Q: The target is arsenate reductase from Rhodocytophaga: MDFNKDTVLIIYKGNSRSDKEGYGYASALKPHVHDIDVTKEPLTSTQIKEIADKLGVDVEALVDKESDIYKEEYTGMSFDASNWLNILSQKPGLLRTPIIFDGENGHIFESGRDVIKYGTTQKGM

The starting binder is a nanobody: QVQLQESGGGLVQPGGSLRLSCAASGSTISNYGVGWYRQVPGKERELVATINVGGGTWFADSARGRFTISRGNAKNTVYLQMNNLKPEDTAVYYCWSIRAGAFVGITWGQGTQVTVSS

Backbone model:
């Protein structure tokens, strides 16, 4: 995946109103947009590992434990990182989104509306 | 630092059109990503449209097909053209800008009222 400085990378669910709003805010940041709608083009295990590494988090931190899929199918279960990578690659609904990279700097947002708050909390006004 | 002033709001009948302006001073608006959001008192804000410095646009589902966003760089202004207006479009509309190449320095204006009523 491309983490260059002139491109905003937007990882989102295209069927989510919240994520689409986050897309709107993020797409205004830079002249070039690289977007991945995980509901149409699921991420591979390698891509998910790369995202986790760039965010500086464990793979399990990418799991949306508030999702219906998690609550119905995975509550109370314990998995290692390799298993979570496989699960996330097969079930994009479990991925926390939107995830937005401004170059090497990435952030997971709880909702698309929070993307504008990210801009208002940065120094250098 | 860019300063923004919205204008062009008013009272219009359903099916009518309005053109909102986001006029910039203190800096050149073509160096900024620009967007519009709207707010009805008591409701959450809704992002309506954005335009980046590369000319790429985005629209909320509620606005897609009815609204367009464009730059008038000679007038240091960004426009929101709103066609086929509906009562649910009634809101205060705010423009905002963000400096290209930086996720910092978001600036927004004071708002302009749009009222769609028969």

How does it sit on the target?

A: The structures and binding effects described here are plausible, but they are computed, not measured. Numbering runs sequentially along each chain, without an antibody scheme. The binder's framework residue Leu47 and CDR2 residues Thr50, Asn52 and Trp58 lie along the target helix that includes Lys20 to Leu29. In CDR3, Trp96 spans that helix and a second one bearing target Ile116. Binder Glu44 and Asp61 form salt bridges with target Arg113 and Lys20, respectively.

Q: What happens with G33D and W96Y?

A: Gly33, in CDR1, grazes target Ala28, while Trp96 rests against target Tyr25, Ala28 and Ile116. The mutant scores far below the starting design. No reliable pose emerges, so the cause is unclear, though a charge beside nonpolar Ala28 may be costly.

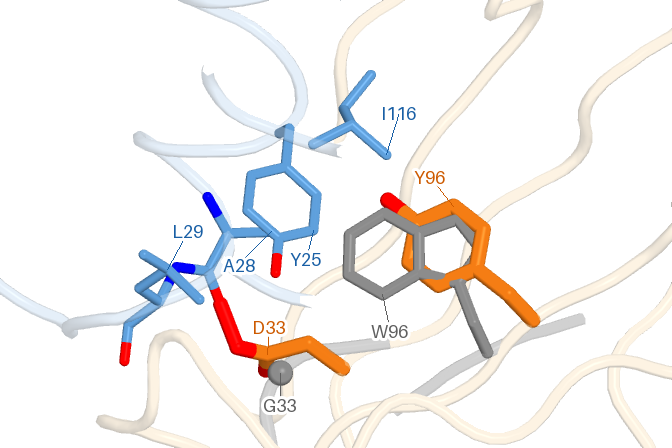
G33D and W96Y near target Tyr25, Ala28 and Ile116, with old side chains gray, new ones orange and target residues blue. Dashes in these pictures mark polar contacts in a single prediction; the text follows the consensus of the predictions, so the two can differ.

Q: And T50Q with G54I, both in CDR2?

A: Thr50 hydrogen-bonds to the backbone of target Gly24 and contacts Ala28; Gly54 just reaches target Pro31. The result is a large predicted loss. The binder cannot be placed with confidence, perhaps because larger side chains crowd the helix.

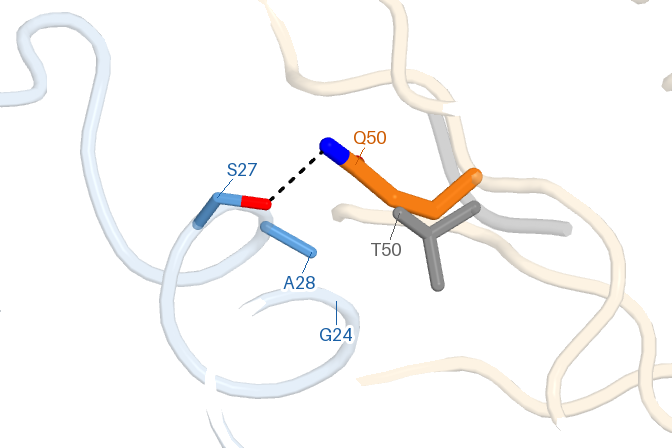
T50Q beside target Gly24, Ser27 and Ala28.

Q: How about V53T with I106L?

A: Val53, in CDR2, leans on target Pro31, and Ile106, in CDR3, on target Ile116, Gly119 and Thr120. This pair is predicted to improve binding, and the mutant becomes the current lead. Both new side chains touch the target only lightly, while the backbone of binder Arg45 gains a hydrogen bond to target Arg113. That bond may help, but the local contacts don't explain the gain.

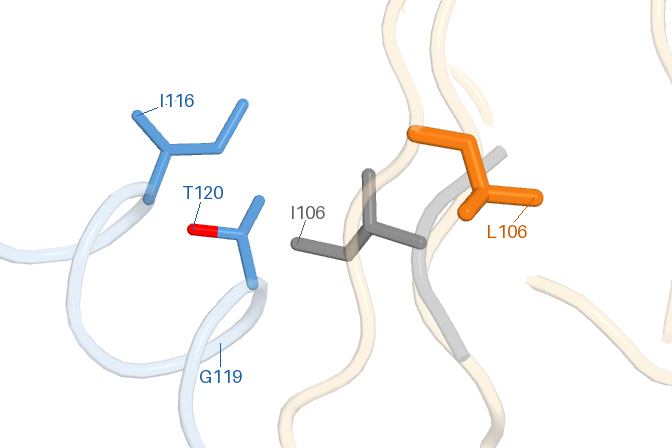
I106L with target Ile116, Gly119 and Thr120.

Q: What does T50Q do alongside N52W?

A: Thr50 bonds to the target backbone at Gly24, and Asn52 does so at Ser27 and Lys30. By the score, this mutant is far inferior to the current lead. Its pose is uncertain; plausibly, bulkier residues cannot fit where short polar ones reach the backbone.

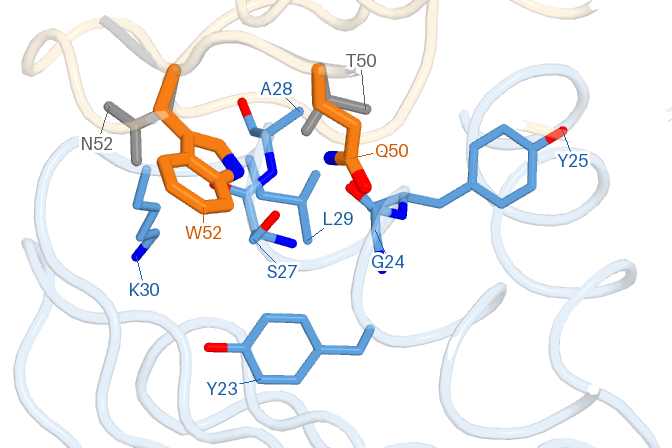
T50Q and N52W, overlaid on the earlier pose, near target Gly24, Ser27 and Lys30.

Q: What about N52Q and F103L?

A: Asn52 makes those backbone bonds, and Phe103, in CDR3, lies against target Leu29, Asp102, Tyr118 and Gly119. The changes are predicted to impair binding severely. Gln52 keeps the bonds, and Leu103 retains target Leu29 and Tyr118 while its backbone bonds to Tyr25. However, binder Arg45 and Leu47 lose their backbone hydrogen bonds, suggesting that the longer amide or the missing ring shifts the binder.

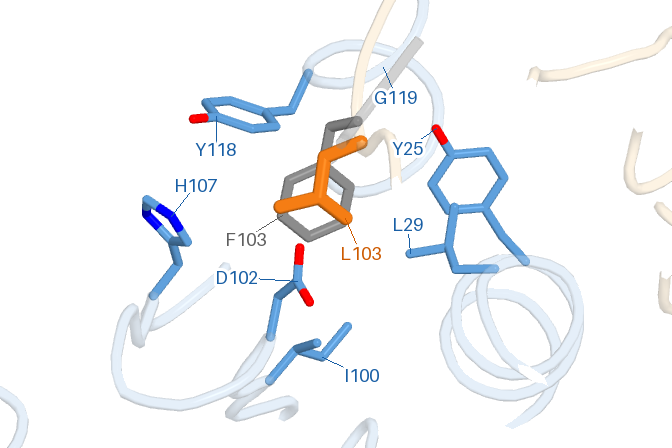
F103L among target Tyr25, Leu29, Asp102 and Tyr118.

Q: How do G33M and R99Y fare?

A: Gly33 skims target Ala28, and Arg99, in CDR3, skims target Leu29. The mutant scores far below the current lead and has no dependable pose. Both replacements of Gly33 accompany large losses, so space there may be tight, though neither is tested alone.

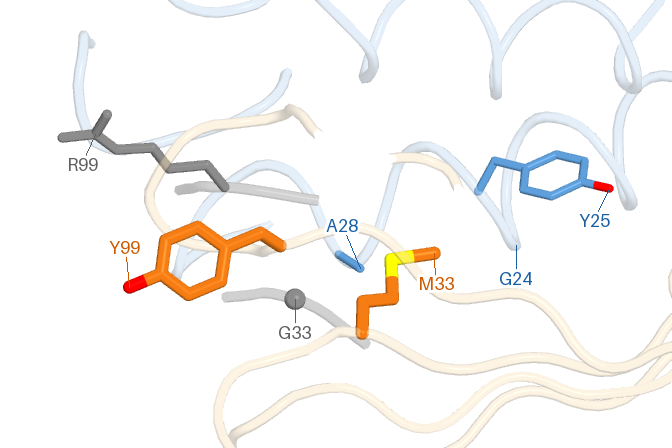
G33M and R99Y, with target Gly24, Tyr25 and Ala28.

Q: And T53S with I98E?

A: Thr53 brushes target Lys30 and Pro31, while Ile98, in CDR3, covers target Ala28 and Leu29. The score is about level, so the current lead stays. Ser53 remains peripheral and Glu98 still meets Leu29, possibly through its nonpolar stem. Binder Trp96 loses target Ile116, and binder Gly101 a backbone bond to Leu29, without evident net cost.

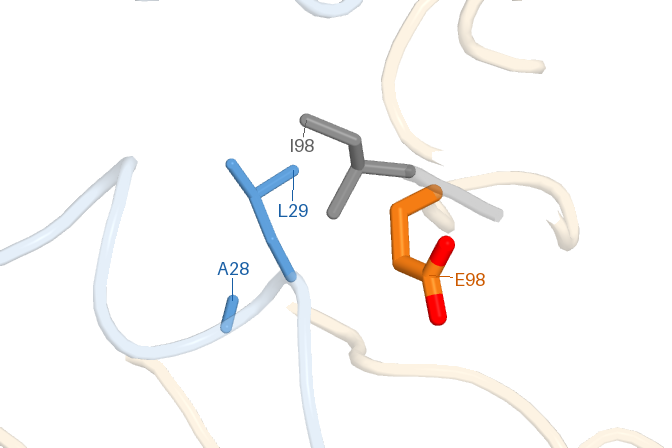
I98E next to target Ala28 and Leu29.

Q: What comes of V104S and L106F in CDR3?

A: Val104 shares a backbone-to-backbone hydrogen bond with target Gly119, and Leu106 hardly reaches target Thr120. This mutant is superior by the score, and both changes carry forward. Ser104 loses that bond, but Phe106 nestles among target Tyr25, Leu29, Val115 and Ile116, with its backbone bonded to Thr120. Binder Tyr37 now meets target Ile116, and binder Arg45 bonds to the backbone of target Arg113, though it nears the like-charged Lys117. The ring probably fills a hydrophobic space between the helices, but its effect isn't isolated.

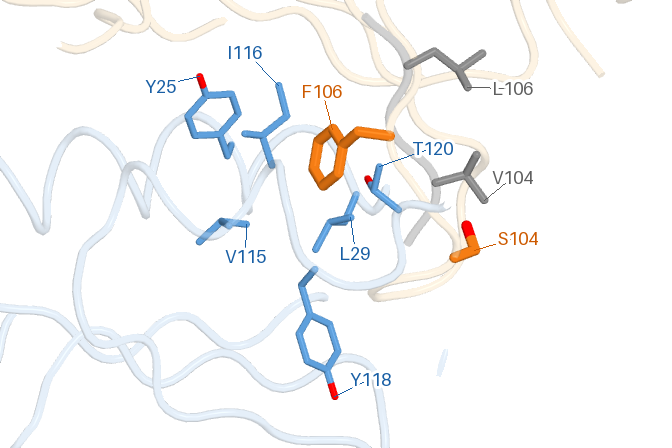
L106F and V104S, with the old binder overlaid on the new pose, near target Tyr25, Leu29, Val115 and Ile116.

Q: What about I98L with S104D?

A: Ile98 sits on target Ala28 and Leu29, and Ser104 lightly touches target Gly119. The pair brings a predicted loss. Leu98 keeps only Leu29, Asp104 adds nothing, and the new contacts of binder Tyr37 and Arg45 disappear. Since position 98 appears to tolerate glutamate, the aspartate may be at fault.

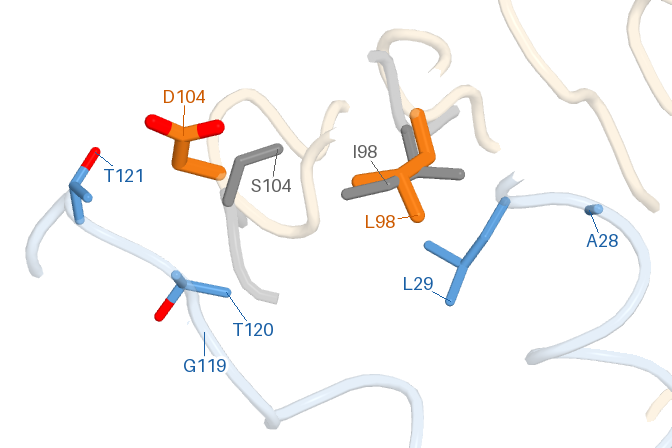
I98L and S104D with target Ala28, Leu29 and Gly119.

Q: And A102S with F106I?

A: Binder Ala102 has no consistent contact, whereas Phe106 touches both target helices. The mutant scores below the current lead. Ser102 only grazes the target, and Ile106 reaches target Ile116 and Gly119 but misses Tyr25, Leu29 and Val115. This supports the idea that the ring usefully bridges the helices.

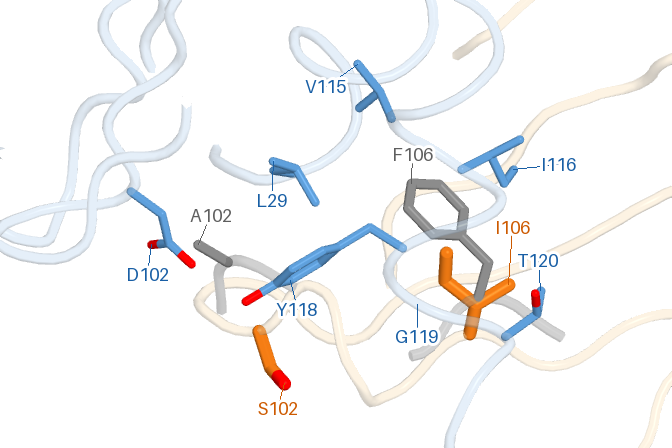
F106I and A102S near target Leu29, Asp102, Val115 and Ile116.

Q: How does W96Y do when paired with T107I?

A: Trp96 contacts target Tyr25, Ala28 and Ile116; Thr107, in CDR3, brushes target Gln122. The predicted loss is large. Tyr96 gives up Ala28, Ile107 makes no lasting contact, and binder Tyr37 parts from Ile116. A single ring may be too small to replace the indole.

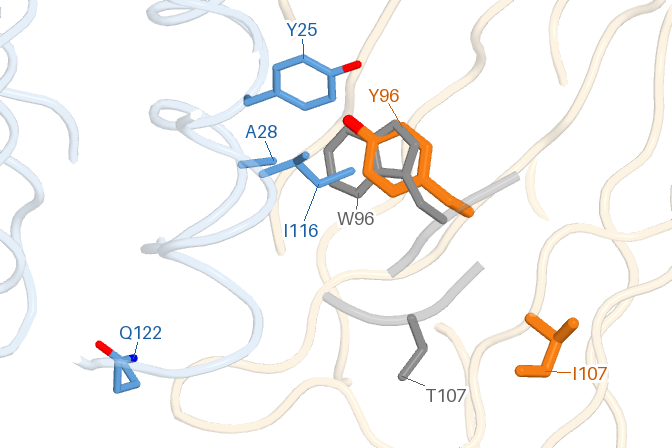
W96Y and T107I with target Tyr25, Ala28, Ile116 and Gln122.

Q: What happens with W58L and G105M?

A: Trp58 spreads over target Lys20, Glu21, Tyr23 and Gly24, while Gly105, in CDR3, skirts target Tyr118 to Thr120. These changes are predicted to impair binding greatly. Met105 gains nothing, Leu58 holds only Tyr23 and Gly24, and binder Leu47 and Asn52 lose their hydrogen bonds. A glycine leaves a flat patch on a helix, which a broad indole probably covers better than leucine.

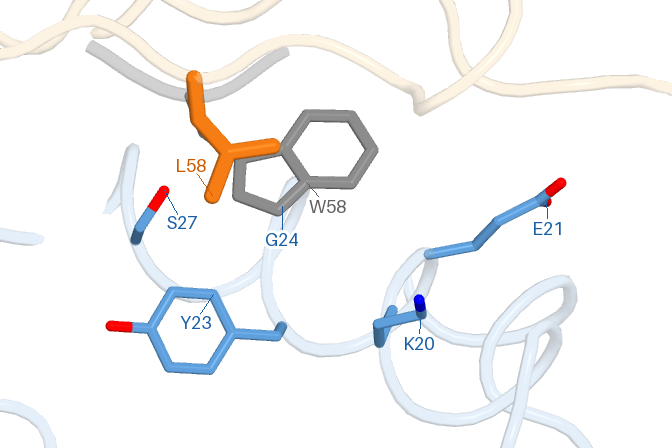
W58L against target Lys20, Glu21, Tyr23 and Gly24.

Q: And T53Y with I98H?

A: Thr53 sits loosely by target Lys30 and Pro31, and Ile98 against target Ala28 and Leu29. Predicted binding is essentially unchanged, and neither change is kept. Tyr53 settles on Pro31 and His98 keeps Leu29, while binder Asn52 trades its bond to Lys30 for simple contact. Small gains and losses may cancel.

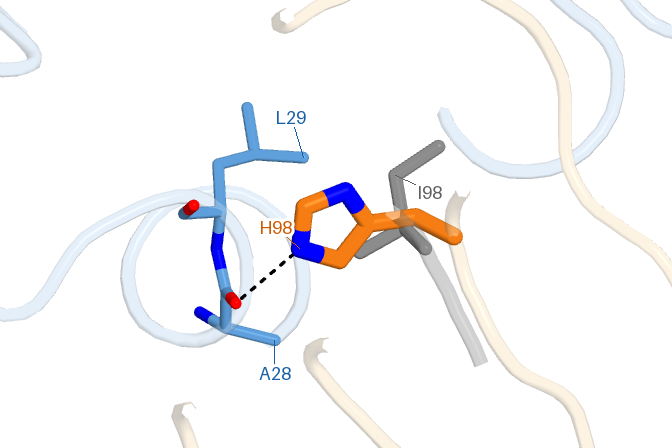
I98H beside target Ala28 and Leu29.

Q: What about T53I with W96M?

A: Thr53 has those same light contacts, and Trp96 links target Tyr25 and Ala28 to Ile116. The mutant is far inferior by the score. Ile53 grazes target Pro31, and Met96 retains only Tyr25. Position 53 accepts varied residues in other mutants, so losing the indole is the likelier cause.

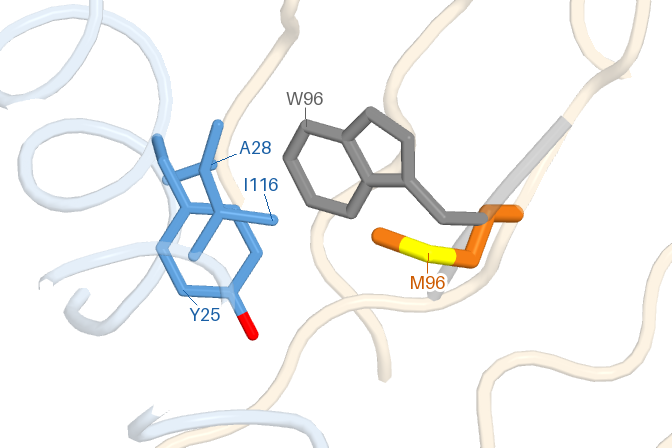
W96M with target Tyr25, Ala28 and Ile116.

Q: How do A100S and G101E fare in CDR3?

A: Binder Ala100 and Gly101 both skim target Leu29 and Lys30, and Gly101 also skims target Asp102. There is a predicted gain, making this mutant the current lead. Ser100 rests on Leu29, bonds to Lys30 through its own backbone, and hydrogen-bonds to Asp102; Glu101 makes little contact. Binder Ala102 and Phe103 now reach target Asn105, and the Phe103 backbone bonds to Asp102, although Phe106 leaves target Tyr25. A hydroxyl suits a carboxylate and may anchor the loop, but either change could contribute.

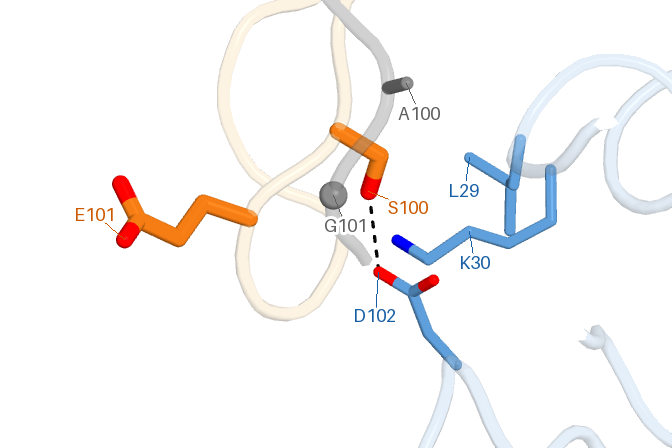
A100S and G101E near target Leu29, Lys30 and Asp102.

Q: What comes of W58D and S100M?

A: Trp58 covers target Glu21, Tyr23 and Gly24, and Ser100 bonds to target Lys30 and Asp102. The mutant scores far below the current lead. Asp58 keeps only Tyr23, and Met100 makes neither bond. Both sites probably suffer, and target Glu21 may also repel the aspartate.

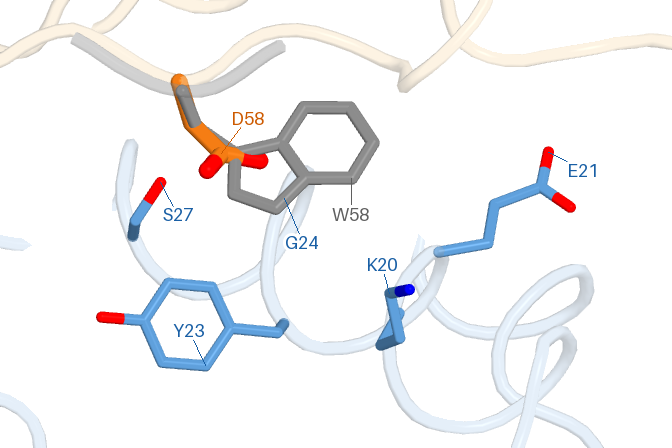
W58D beside target Glu21, Tyr23 and Gly24.

Q: And T50N with N52M?

A: Thr50 bonds to target Ser27 and the Gly24 backbone, and Asn52 to the target backbone at Ser27 and Lys30. A large predicted loss follows, with no trustworthy pose. Methionine cannot reproduce an amide's hydrogen bonds, and asparagine may have the wrong geometry at position 50.

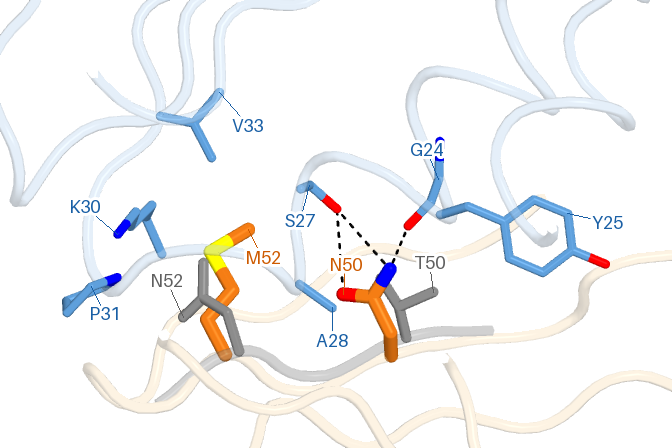
T50N and N52M with target Gly24, Ser27, Ala28 and Lys30.

Q: What about T53V with G54A?

A: Both old residues lightly touch target Pro31, and Thr53 also target Lys30. The mutant scores about even with the current lead, which stays. Val53 and Ala54 press closer to Pro31, and binder Glu46 gains a salt bridge to target Arg17, while binder Ser104 loses a bond it makes to target Gly119 in the current lead. Extra contact at this edge seems to add little.

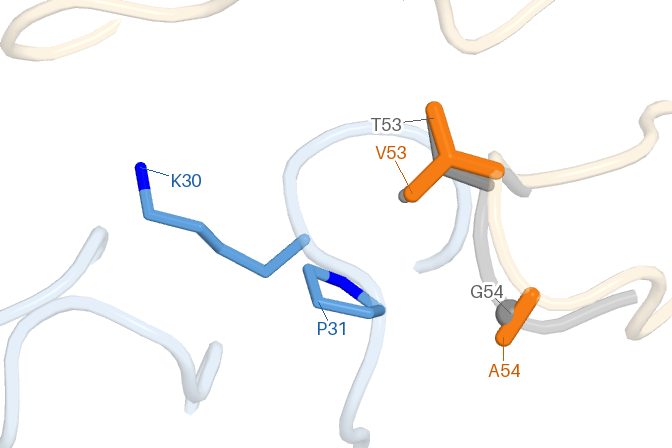
T53V and G54A next to target Lys30 and Pro31.

Q: Which design is best overall?

A: It carries V53T, A100S, G101E, V104S and I106F, scores far above the start, and has a confidently predicted interface: QVQLQESGGGLVQPGGSLRLSCAASGSTISNYGVGWYRQVPGKERELVATINTGGGTWFADSARGRFTISRGNAKNTVYLQMNNLKPEDTAVYYCWSIRSEAFSGFTWGQGTQVTVSS

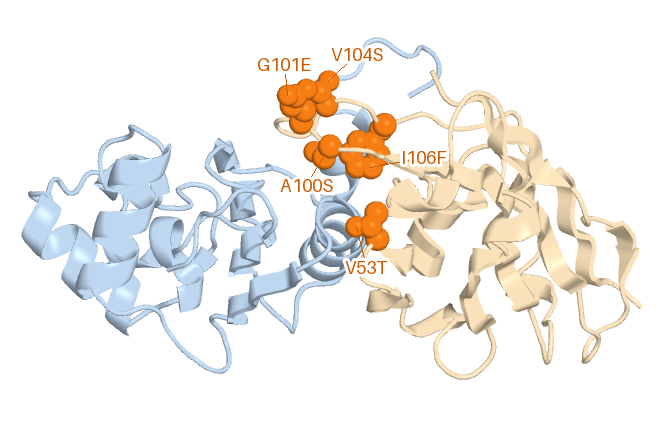
The final complex, with the target pale blue, the binder pale orange and side chains that differ from the start as orange spheres.

Q: What does this target want from a binder?

A: The predictions favor broad aromatic side chains over its helices: Trp58 on target Gly24 and its neighbors, Trp96 across target Tyr25, Ala28 and Ile116, and Phe106 against target Leu29, Val115 and Ile116. Binder Phe103 occupies a pocket that includes target Leu29, Ile100, Phe109 and Tyr118.

They also favor short polar residues for hydrogen bonding, with Thr50 and Asn52 reaching the target backbone and Ser100 meeting target Asp102. The framework adds Leu47 on the first helix and salt bridges from Glu44 and Asp61. Binder positions 53 and 98 appear permissive.

Because the changes come in pairs, individual roles remain inferences. Still, the predictions argue against shrinking those aromatics, enlarging binder residues 50, 52 or 100, or putting a sizeable side chain in place of Gly33.